Substitutions in an antibody Fv against a universal stress protein

Target, the universal stress protein from Pelotomaculum sp. PtaB.Bin104: MYDKILVAFDNGNQSQKALDNAIKLARSLKSKISIVTSFNISDYTLSFGEVAVRKEIEDQTRSHIEEILKSAAEKVAQEGIEVNTEILYGTPGEAIAQYAKDKNVNLIVIGSNNRNAIGRMFLGSVSNYVVHHAQRPVLVIRE

Starting Fv, with heavy (HC) and light (LC) chains each numbered sequentially: VH: QVQLQESGPGLVEPSGTLSLTCAVSGGSISSGDAWTWVRQTPGTGLEWIGEINAFGLALYNPSLKSRVTISVDKSKNQFSLKLSSVIAADTAAYYCARLSAKEDAFDYWGQGTLVTVSS VL: DIQMTQSPSSLSASVGDRVSITCRASQNIDNYLNWYQQKPGKAPKLLINAASTLQSGVPSRVSGSGSGTDFTLTISSLQSEDFATYYCQQYYGFPATFGQGTKVEIK

Co-folded model of the target and the binder:
């Protein structure tokens, strides 16, 4: 039923739990896992005005994301599960939903990353967008 | 309205480790902004210590790089500073601040906390 | 490191005066310059980003100008709440650096 599972991953605690749940499902269902992270450099501030400095920071950030994805993929592969990784560019929620459609993903697994001022869990902007706009089943991982 | 608040010990022994936490409320540490530590002394004025982004990549002032670690805890909506091997010159007011992705400026600051290095 | 030098180090002024504070960078920083106000016992407050863009809630008597290496913060008619220390800060080069501050005191 869920042959292709997509995990949205940012190395946060909730995305680690999402990955762990996806691994459990994939073992039971003999599924493949795609691990994706979205990256839109214009939404992040490690940029300085000097072009050479900005380029170096962008390169370091990309390398850092690649290391994160490699480590997550190794965790999946250790469980005997076929895995691929992808960096998605553009608006995160849209990029995740489009990737799931383009690759015929059967299930999107995503964490709930936001809490309000009293610590109450609610959907973040990316997970909320994916739940409302993805044309695939979505599993939101809470605690 | 984003609010930042420093916490941690105000007194640290020489050769010890200065350790501070900044709690963020009214906003998300997982935003595209960077999360920054700045310190201030009458002698050195305002000094940028370093910053960390939502992906966990940190940048450090070269003057402090060998002794400083900045980390983020997304689940607690907090980020932290550790400065090892402290000396008297590390006595300062320590501020956490948000580096706004939109404005490339420190638009929200904590109230600051004085850390004294003394035996 | 890019050094930021403010002038004067301090000034005394009366309510209603026009004051100007200059900030000079050791190299071209285009318009990658911010201004902050700090009152005793308080954190800095952002006034201006990108050399001249006024932050929300900052009175229009405060303005910033300049590009390249020379920048000016101007308060056109000083009010009692403007007595503070002012800092410039560049974000062109790594690491980010601040000027030493200009203290504006009541005469």
């Amino acid at each position: 039923m869920y042959d292709k599972i997509l995990v949205a991953f940012d190395n946060g605690n909730q995305s680690q739990k999402a990955l762990d749940n996806a691994i459990k499902l994939a073992r039971s269902l003999k599924s493949k896992i795609s691990i994706v992270t979205s990256f839109n450099i214009s939404d992040y501030t490690l940029s300085f005005g000097e072009v050479a400095v900005r380029k170096e920071i962008e390169d370091q950030t990309r390398s850092h994301i690649e290391e994160i994805l490699k480590s997550a993929a190794e965790k999946v592969a250790q469980e005997g599960i076929e895995v691929n990784t992808e960096i998605l560019y553009g608006t995160p929620g849209e990029a995740i939903a489009q990737y799931a459609k383009d690759k015929n993903v059967n299930l999107i697994v995503i964490g709930s990353n936001n809490r309000n001022a009293i610590g109450r869990m609610f959907l973040g902007s990316v997970s909320n967008y994916v739940v409302h706009h993805a044309q695939r089943p979505v599993l939101v991982i809470r605690e | 309205q984003v609010q930042l608040q420093e916490s941690g010990p105000g007194l640290v022994e020489p050769s010890g480790t200065l350790s501070l936490t900044c709690a963020v409320s009214g906003g998300s540490i997982s935003s595209g902004d960077a999360w920054t530590w700045v310190r201030q002394t009458p002698g050195t004025g305002l000094e940028w210590i370093g910053e960390i982004n939502a992906f966990g990549l940190a940048l450090y002032n070269p003057s402090l790089k060998s002794r400083v670690t900045i980390s983020v805890d997304k689940s607690k909506n907090q980020f932290s500073l550790k400065l090892s091997s402290v000396i008297a010159a590390d006595t300062a007011a320590y501020y956490c601040a948000r580096l706004s992705a939109k404005e490339d400026a420190f638009d929200y600051w904590g109230q600051g906390t004085l850390v004294t290095v003394s035996s | 490191d890019i050094q930021m030098t403010q002038s004067p180090s301090s000034l005394s002024a009366s309510v209603g005066d026009r004051v100007s504070i200059t900030c000079r960078a050791s190299q071209n920083i285009d318009n990658y310059l911010n201004w902050y106000q700090q009152k005793p016992g308080k954190a800095p407050k952002l006034l201006i980003n990108a050399a001249s863009t006024l932050q929300s809630g900052v009175p229009s008597r405060v303005s910033g100008s300049g590009s390249g290496t020379d920048f000016t913060l101007t308060i056109s008619s000083l009010q009692s709440e403007d007595f503070a220390t002012y800092y410039c800060q560049q974000y062109y080069g790594f690491p980010a650096t601040f000027g030493q501050g200009t203290k504006v005191e009541i005469k």

All structures and outcomes here are computed predictions, and none has been checked at the bench.

1. HC A54P with HC L99R is predicted to be helpful. In CDR-H2, Pro54 rests against target Tyr44, which alanine only grazed. In CDR-H3, Leu99 lay against target Thr45, whereas the longer arginine reaches Ser47 and Phe48 and hydrogen-bonds to the Ser47 backbone. The HC Gly56 backbone also gains a bond to target His64. Either substitution could be responsible, and both carry forward in the running best.

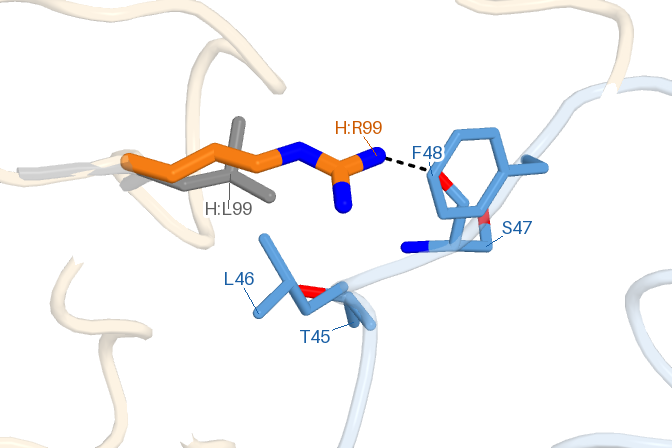
HC L99R beside target Thr45 to Phe48, with the old side chain gray, the new one orange and target residues blue. In every panel, a dashed line is a polar contact in that particular model; a bond that most other predictions lack is treated as absent in the text.

2. LC F94Y with LC A96W scores far below the running best. In CDR-L3, Phe94 sat against target Phe48 and Val53, with Ala96 just brushing Phe48. The mutant cannot be placed reliably, so crowding by tryptophan, or a hydroxyl on a greasy patch, is only a guess.

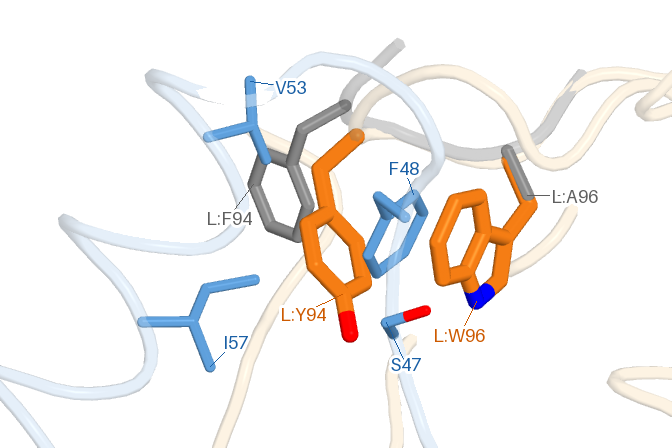
LC F94Y and A96W overlaid on the earlier pose, near target Phe48 and Val53.

3. HC L57P with HC S100T ranks lower. Proline in CDR-H2 still meets Gln60, Thr61 and His64 on the target helix, and Thr100 in CDR-H3 adds only a faint touch on target Thr45. The pose shifts, however, and hydrogen bonds from HC Asn53 to target Thr61 and HC Gly56 to target His64 disappear. Proline's constrained backbone may distort the loop.

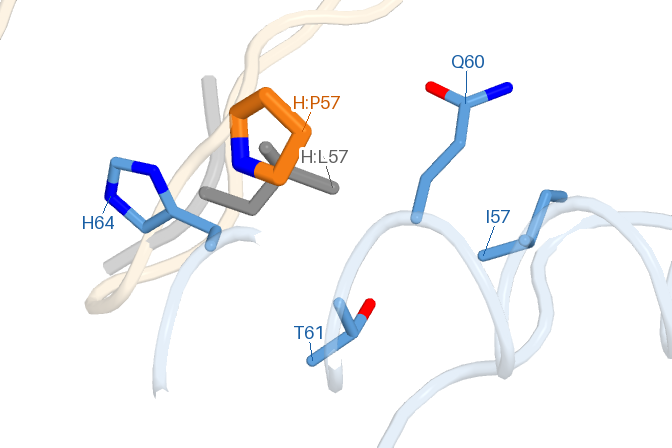
HC L57P beside target Gln60, Thr61 and His64.

4. HC D104R with LC F94K is predicted to be harmless but no help, and is not kept. Arg104 in CDR-H3 lies against target Leu46 and Ser47, which aspartate hardly reached, and bonds to the Leu46 backbone. LC Lys94 keeps target Phe48 but gives up Val53. A gain and a loss may be cancelling.

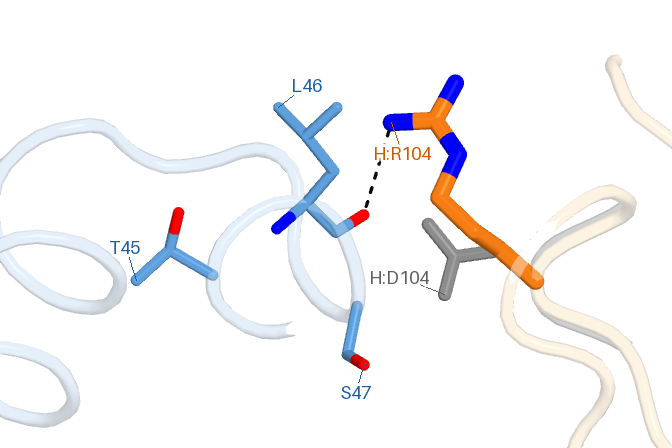
HC D104R beside target Thr45, Leu46 and Ser47.

5. Combining HC P54L and HC R99Y is predicted to be harmful. Leu54 meets target Tyr44 as proline did. Tyr99 still touches target Ser47 but lacks arginine's backbone hydrogen bond and its contact with Phe48, making this substitution the likelier cause.

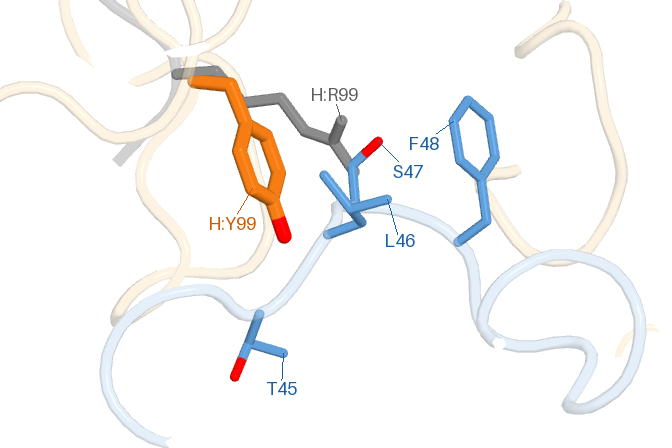
HC R99Y beside target Thr45 to Phe48.

6. With HC F55W and LC Y92S, the mutant ranks about level, so the running best stands. Trp55 keeps phenylalanine's contacts with target Phe39, Tyr44, Thr61 and Ile65 and adds Ile41. LC Ser92 retains the main-chain bonds to target Gly49 and Glu50, which need no particular side chain, but loses the ring's packing there. Extra surface in one place may offset less in the other.

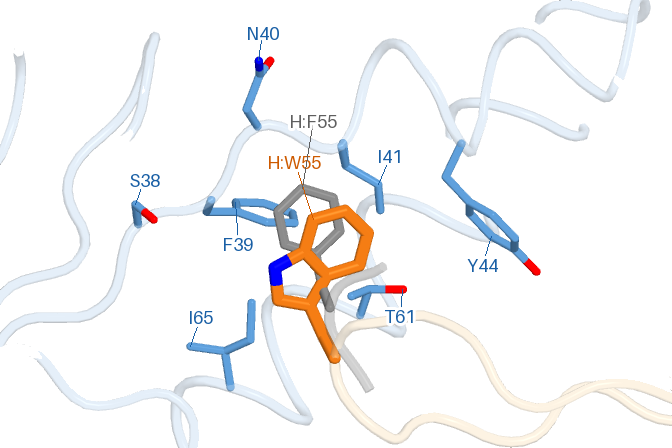
HC F55W among target Phe39, Ile41, Tyr44, Thr61 and Ile65.

7. HC F55Y with LC A96W ranks far lower. No dependable pose emerges to show how tyrosine fits near target Phe39 and Ile65. LC Trp96 is shared with mutant 2, which casts suspicion on bulk beside target Phe48 without isolating it.

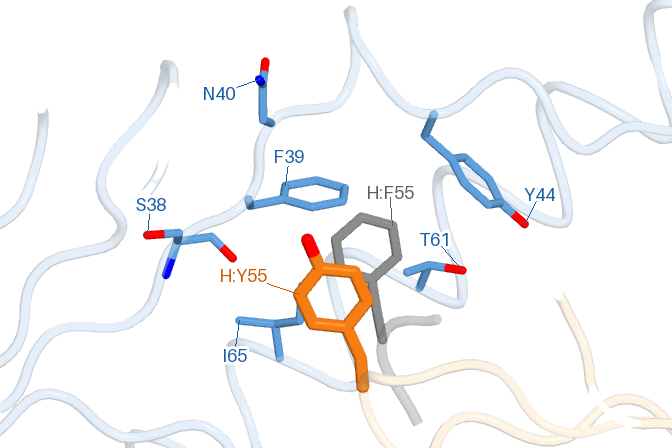
HC F55Y overlaid on the earlier pose, near target Phe39, Tyr44 and Ile65.

8. The pair HC L57I and HC A101S scores below the running best. Ile57 covers the same helix residues as leucine, and Ser101 in CDR-H3 trades a light touch on target Thr45 for contact with Leu46. The bond from HC Gly56 to target His64 is lost again, perhaps because isoleucine branches close to the backbone and nudges the loop.

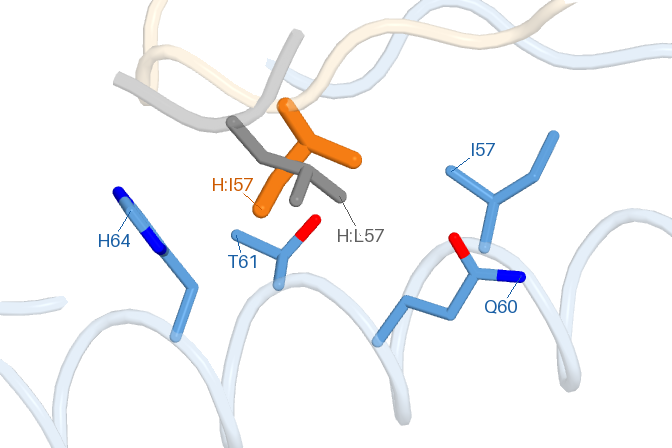
HC L57I beside target Gln60, Thr61 and His64.

9. HC S30E with HC R99E is predicted to be very harmful. Ser30 in CDR-H1 only skimmed target Asn114, while Arg99 bonded to the target Ser47 backbone. Glutamate cannot donate a hydrogen bond as arginine does, which may matter, but there is no trustworthy pose to show the cause.

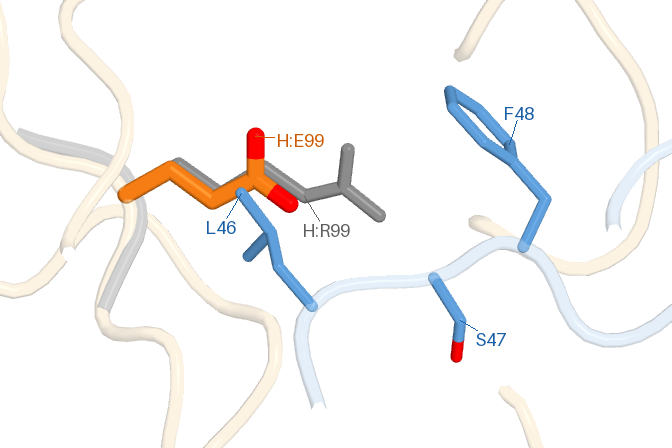
HC R99E overlaid on the earlier pose, near target Leu46, Ser47 and Phe48.

10. HC L57P with LC Y91W scores far below the running best. The mutant's placement is uncertain. Tyr91 in CDR-L3 held target Gly49 through its backbone, a bond that a larger ring has no obvious way to improve. Added bulk may compound the suspected strain from proline at the target helix.

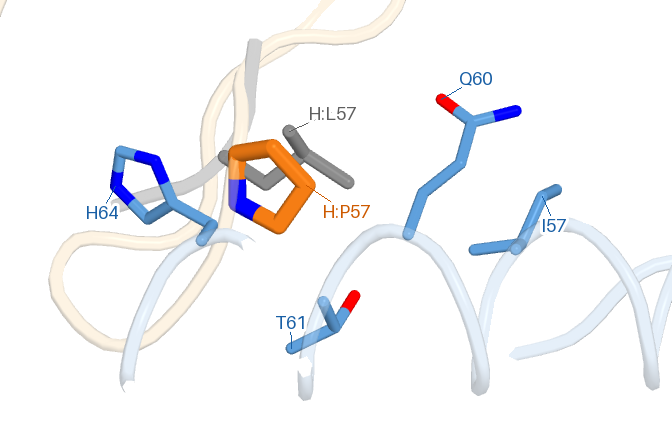
HC L57P overlaid on the earlier pose, near target Gln60, Thr61 and His64.

11. A mutant carrying HC F55Q and HC G56L ranks far lower. It yields no reliable pose. Glutamine removes the ring that lay against target Phe39, Tyr44 and Ile65, and leucine replaces the glycine bonded to target His64. Lost hydrophobic packing and reduced backbone freedom are both plausible causes.

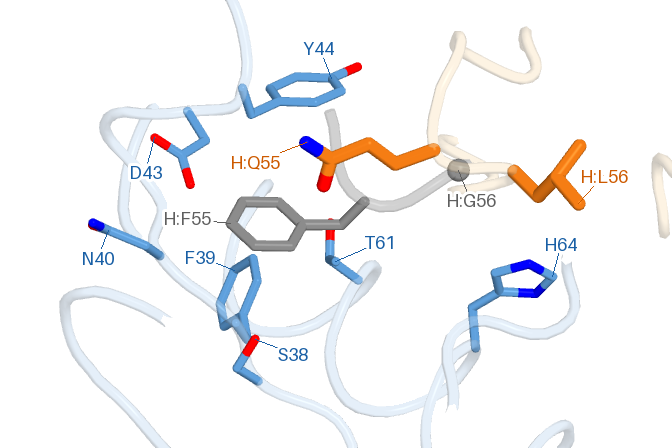
HC F55Q and G56L near target Phe39, Tyr44, Thr61 and His64.

12. HC A101P with LC Y32R scores about the same and is not carried forward. HC Pro101 contacts target Asp43, where alanine grazed Thr45. In CDR-L1, Arg32 keeps tyrosine's contact with target Gly49 and bonds to the Leu46 and Ser47 backbones, but approaches the like-charged target Arg54. That repulsion, and HC Arg99 losing its own bond to Ser47, may offset the gains.

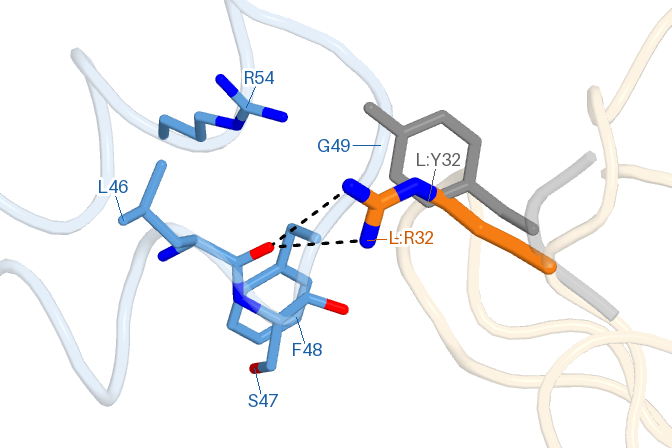
LC Y32R beside target Leu46, Ser47, Gly49 and Arg54.

13. Making HC L57G and HC L59G together is predicted to be very harmful. These CDR-H2 leucines covered target Ile57, Gln60, Thr61 and His64, which the glycines scarcely reach. The binder shifts, and HC Phe55 leaves target Phe39. New hydrogen bonds to target Gln60 and Asp10 apparently cannot replace side-chain packing along the helix.

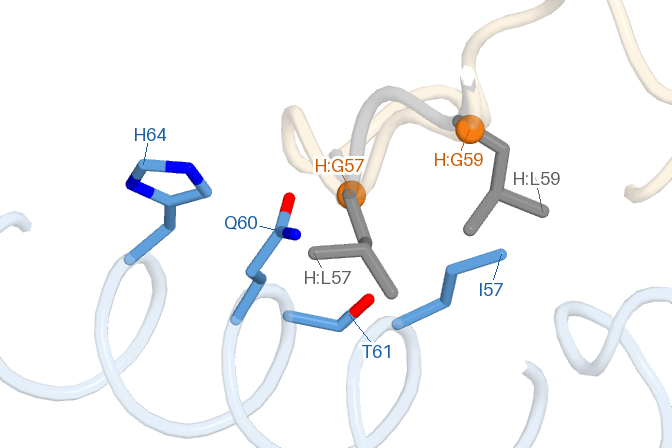
HC L57G and L59G near target Ile57, Gln60, Thr61 and His64, with the old binder overlaid on the new pose.

14. HC P54K with LC Y32W ranks lower. LC Trp32 adds target Phe48 to the existing Gly49 contact. HC Lys54, however, loses proline's contact with target Tyr44 and only brushes Asp43, forming no salt bridge, while HC Asn53 loses its bond to target Thr61. The CDR-H2 losses probably outweigh the larger ring.

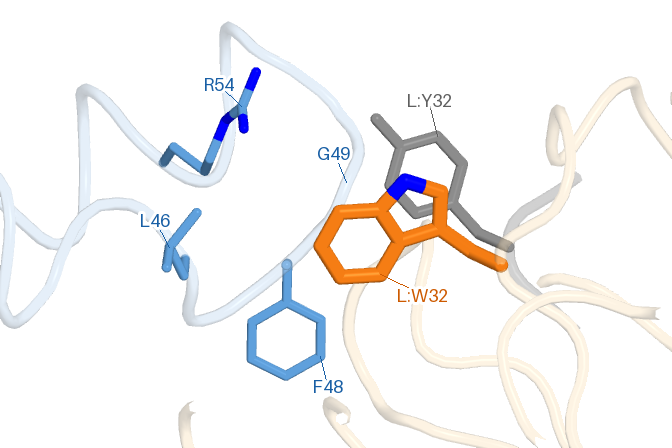
LC Y32W beside target Phe48, Gly49 and Arg54.

15. HC F55I with LC Y32R scores below the running best. HC Ile55 touches target Tyr44 and His64 but no longer Phe39, Thr61 or Ile65, and HC Asn53 and Gly56 lose their bonds to the helix. LC Arg32 again bonds to target Ser47 near Arg54. Since mutant 12 tolerated that arginine, the missing HC ring is the stronger suspect.

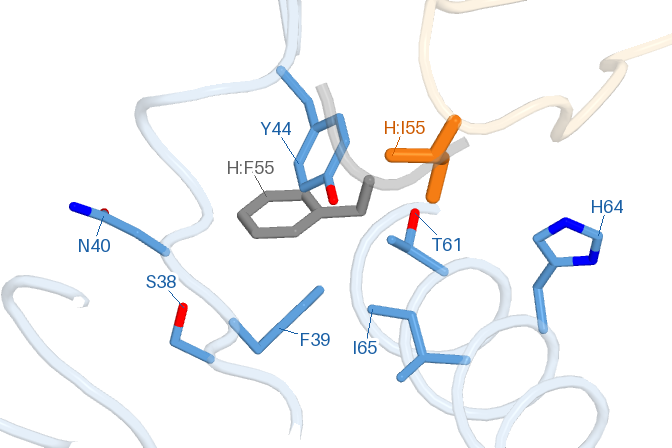
HC F55I among target Phe39, Tyr44, His64 and Ile65.

16. HC F55Y with HC L57F ranks higher and becomes the running best. Tyr55 keeps target Phe39, Thr61 and Ile65, gives up Tyr44 and adds a hydrogen bond to the Asn40 backbone. Phe57 sets a broader, flat side chain against target Gln60, Thr61 and His64, as leucine's replacement. Either substitution may supply the gain, and tyrosine's fit here points further toward LC Trp96 as the trouble in mutant 7.

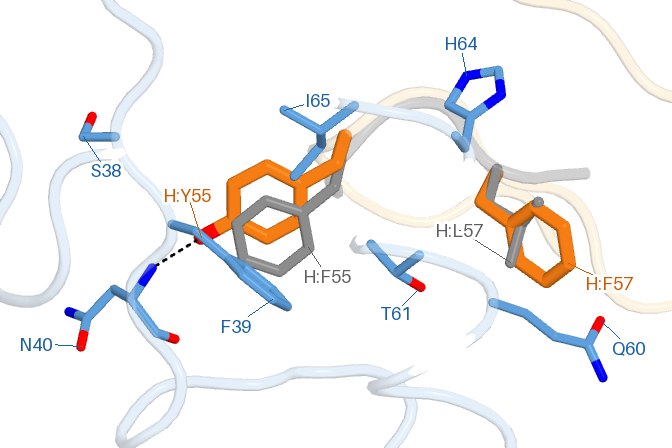
HC F55Y and L57F among target Phe39, Asn40, Gln60, Thr61, His64 and Ile65.

17. LC F94Y with LC A96W, now made on the new running best, ranks far lower. Again no credible pose replaces the one with LC Phe94 against target Phe48 and Val53. The altered CDR-H2 evidently does not rescue this pair.

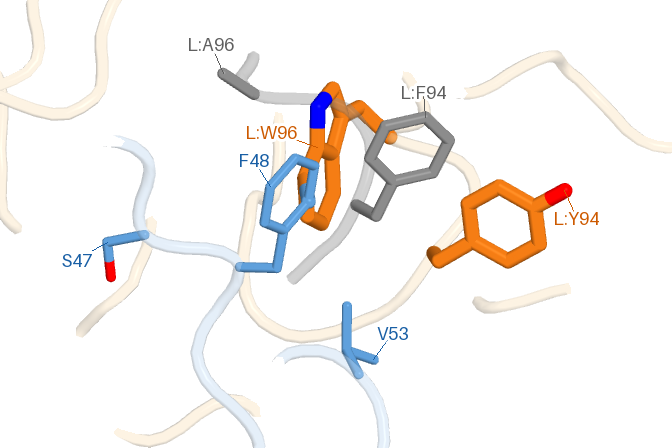
LC F94Y and A96W overlaid on the earlier pose, near target Ser47, Phe48 and Val53.

The overall best is mutant 16, carrying HC A54P, F55Y, L57F and L99R. It ranks far higher than the start, and its interface is predicted with moderate confidence.

Final sequence: VH: QVQLQESGPGLVEPSGTLSLTCAVSGGSISSGDAWTWVRQTPGTGLEWIGEINPYGFALYNPSLKSRVTISVDKSKNQFSLKLSSVIAADTAAYYCARRSAKEDAFDYWGQGTLVTVSS VL: DIQMTQSPSSLSASVGDRVSITCRASQNIDNYLNWYQQKPGKAPKLLINAASTLQSGVPSRVSGSGSGTDFTLTISSLQSEDFATYYCQQYYGFPATFGQGTKVEIK

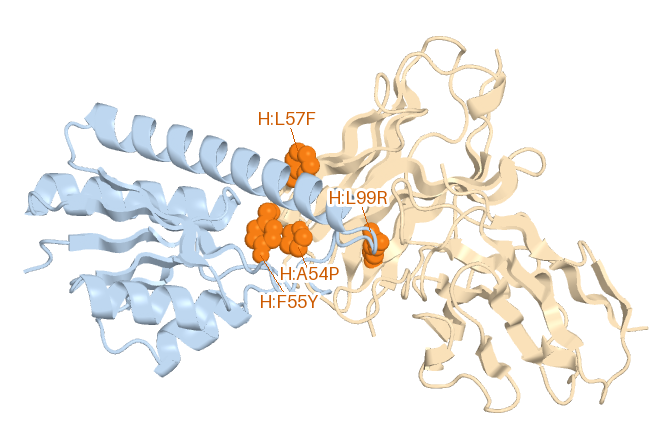
The final complex, with the target pale blue, the binder pale orange and side chains that differ from the start as orange spheres.

Against this target, the predictions favor a CDR-H2 that covers the helix from target Ile57 to Ile65. That means an aromatic at HC 55, where tyrosine also bonds to target Asn40, and substantial hydrophobic side chains such as HC Phe57 and Leu59. HC Asn53 and Gly56 supply hydrogen bonds to the helix, and several lower-ranking mutants lose one or both. In the framework, HC Lys74 forms a salt bridge with target Asp10, and HC Ser75 bonds to target Asn13. HC Pro54 and Arg99 are favored as a pair, although neither is among the final model's main contacts.

Around target Phe48 to Val53, the predictions favor backbone bonds from LC Tyr91 and Tyr92, ring packing from LC Tyr32 and Phe94, and a small residue at LC 96. Since substitutions always came in pairs, the things to avoid are inferred: tryptophan at LC 96 and perhaps LC 91, a nonaromatic HC 55, proline or isoleucine at HC 57, and glycine in place of the side chains covering the helix.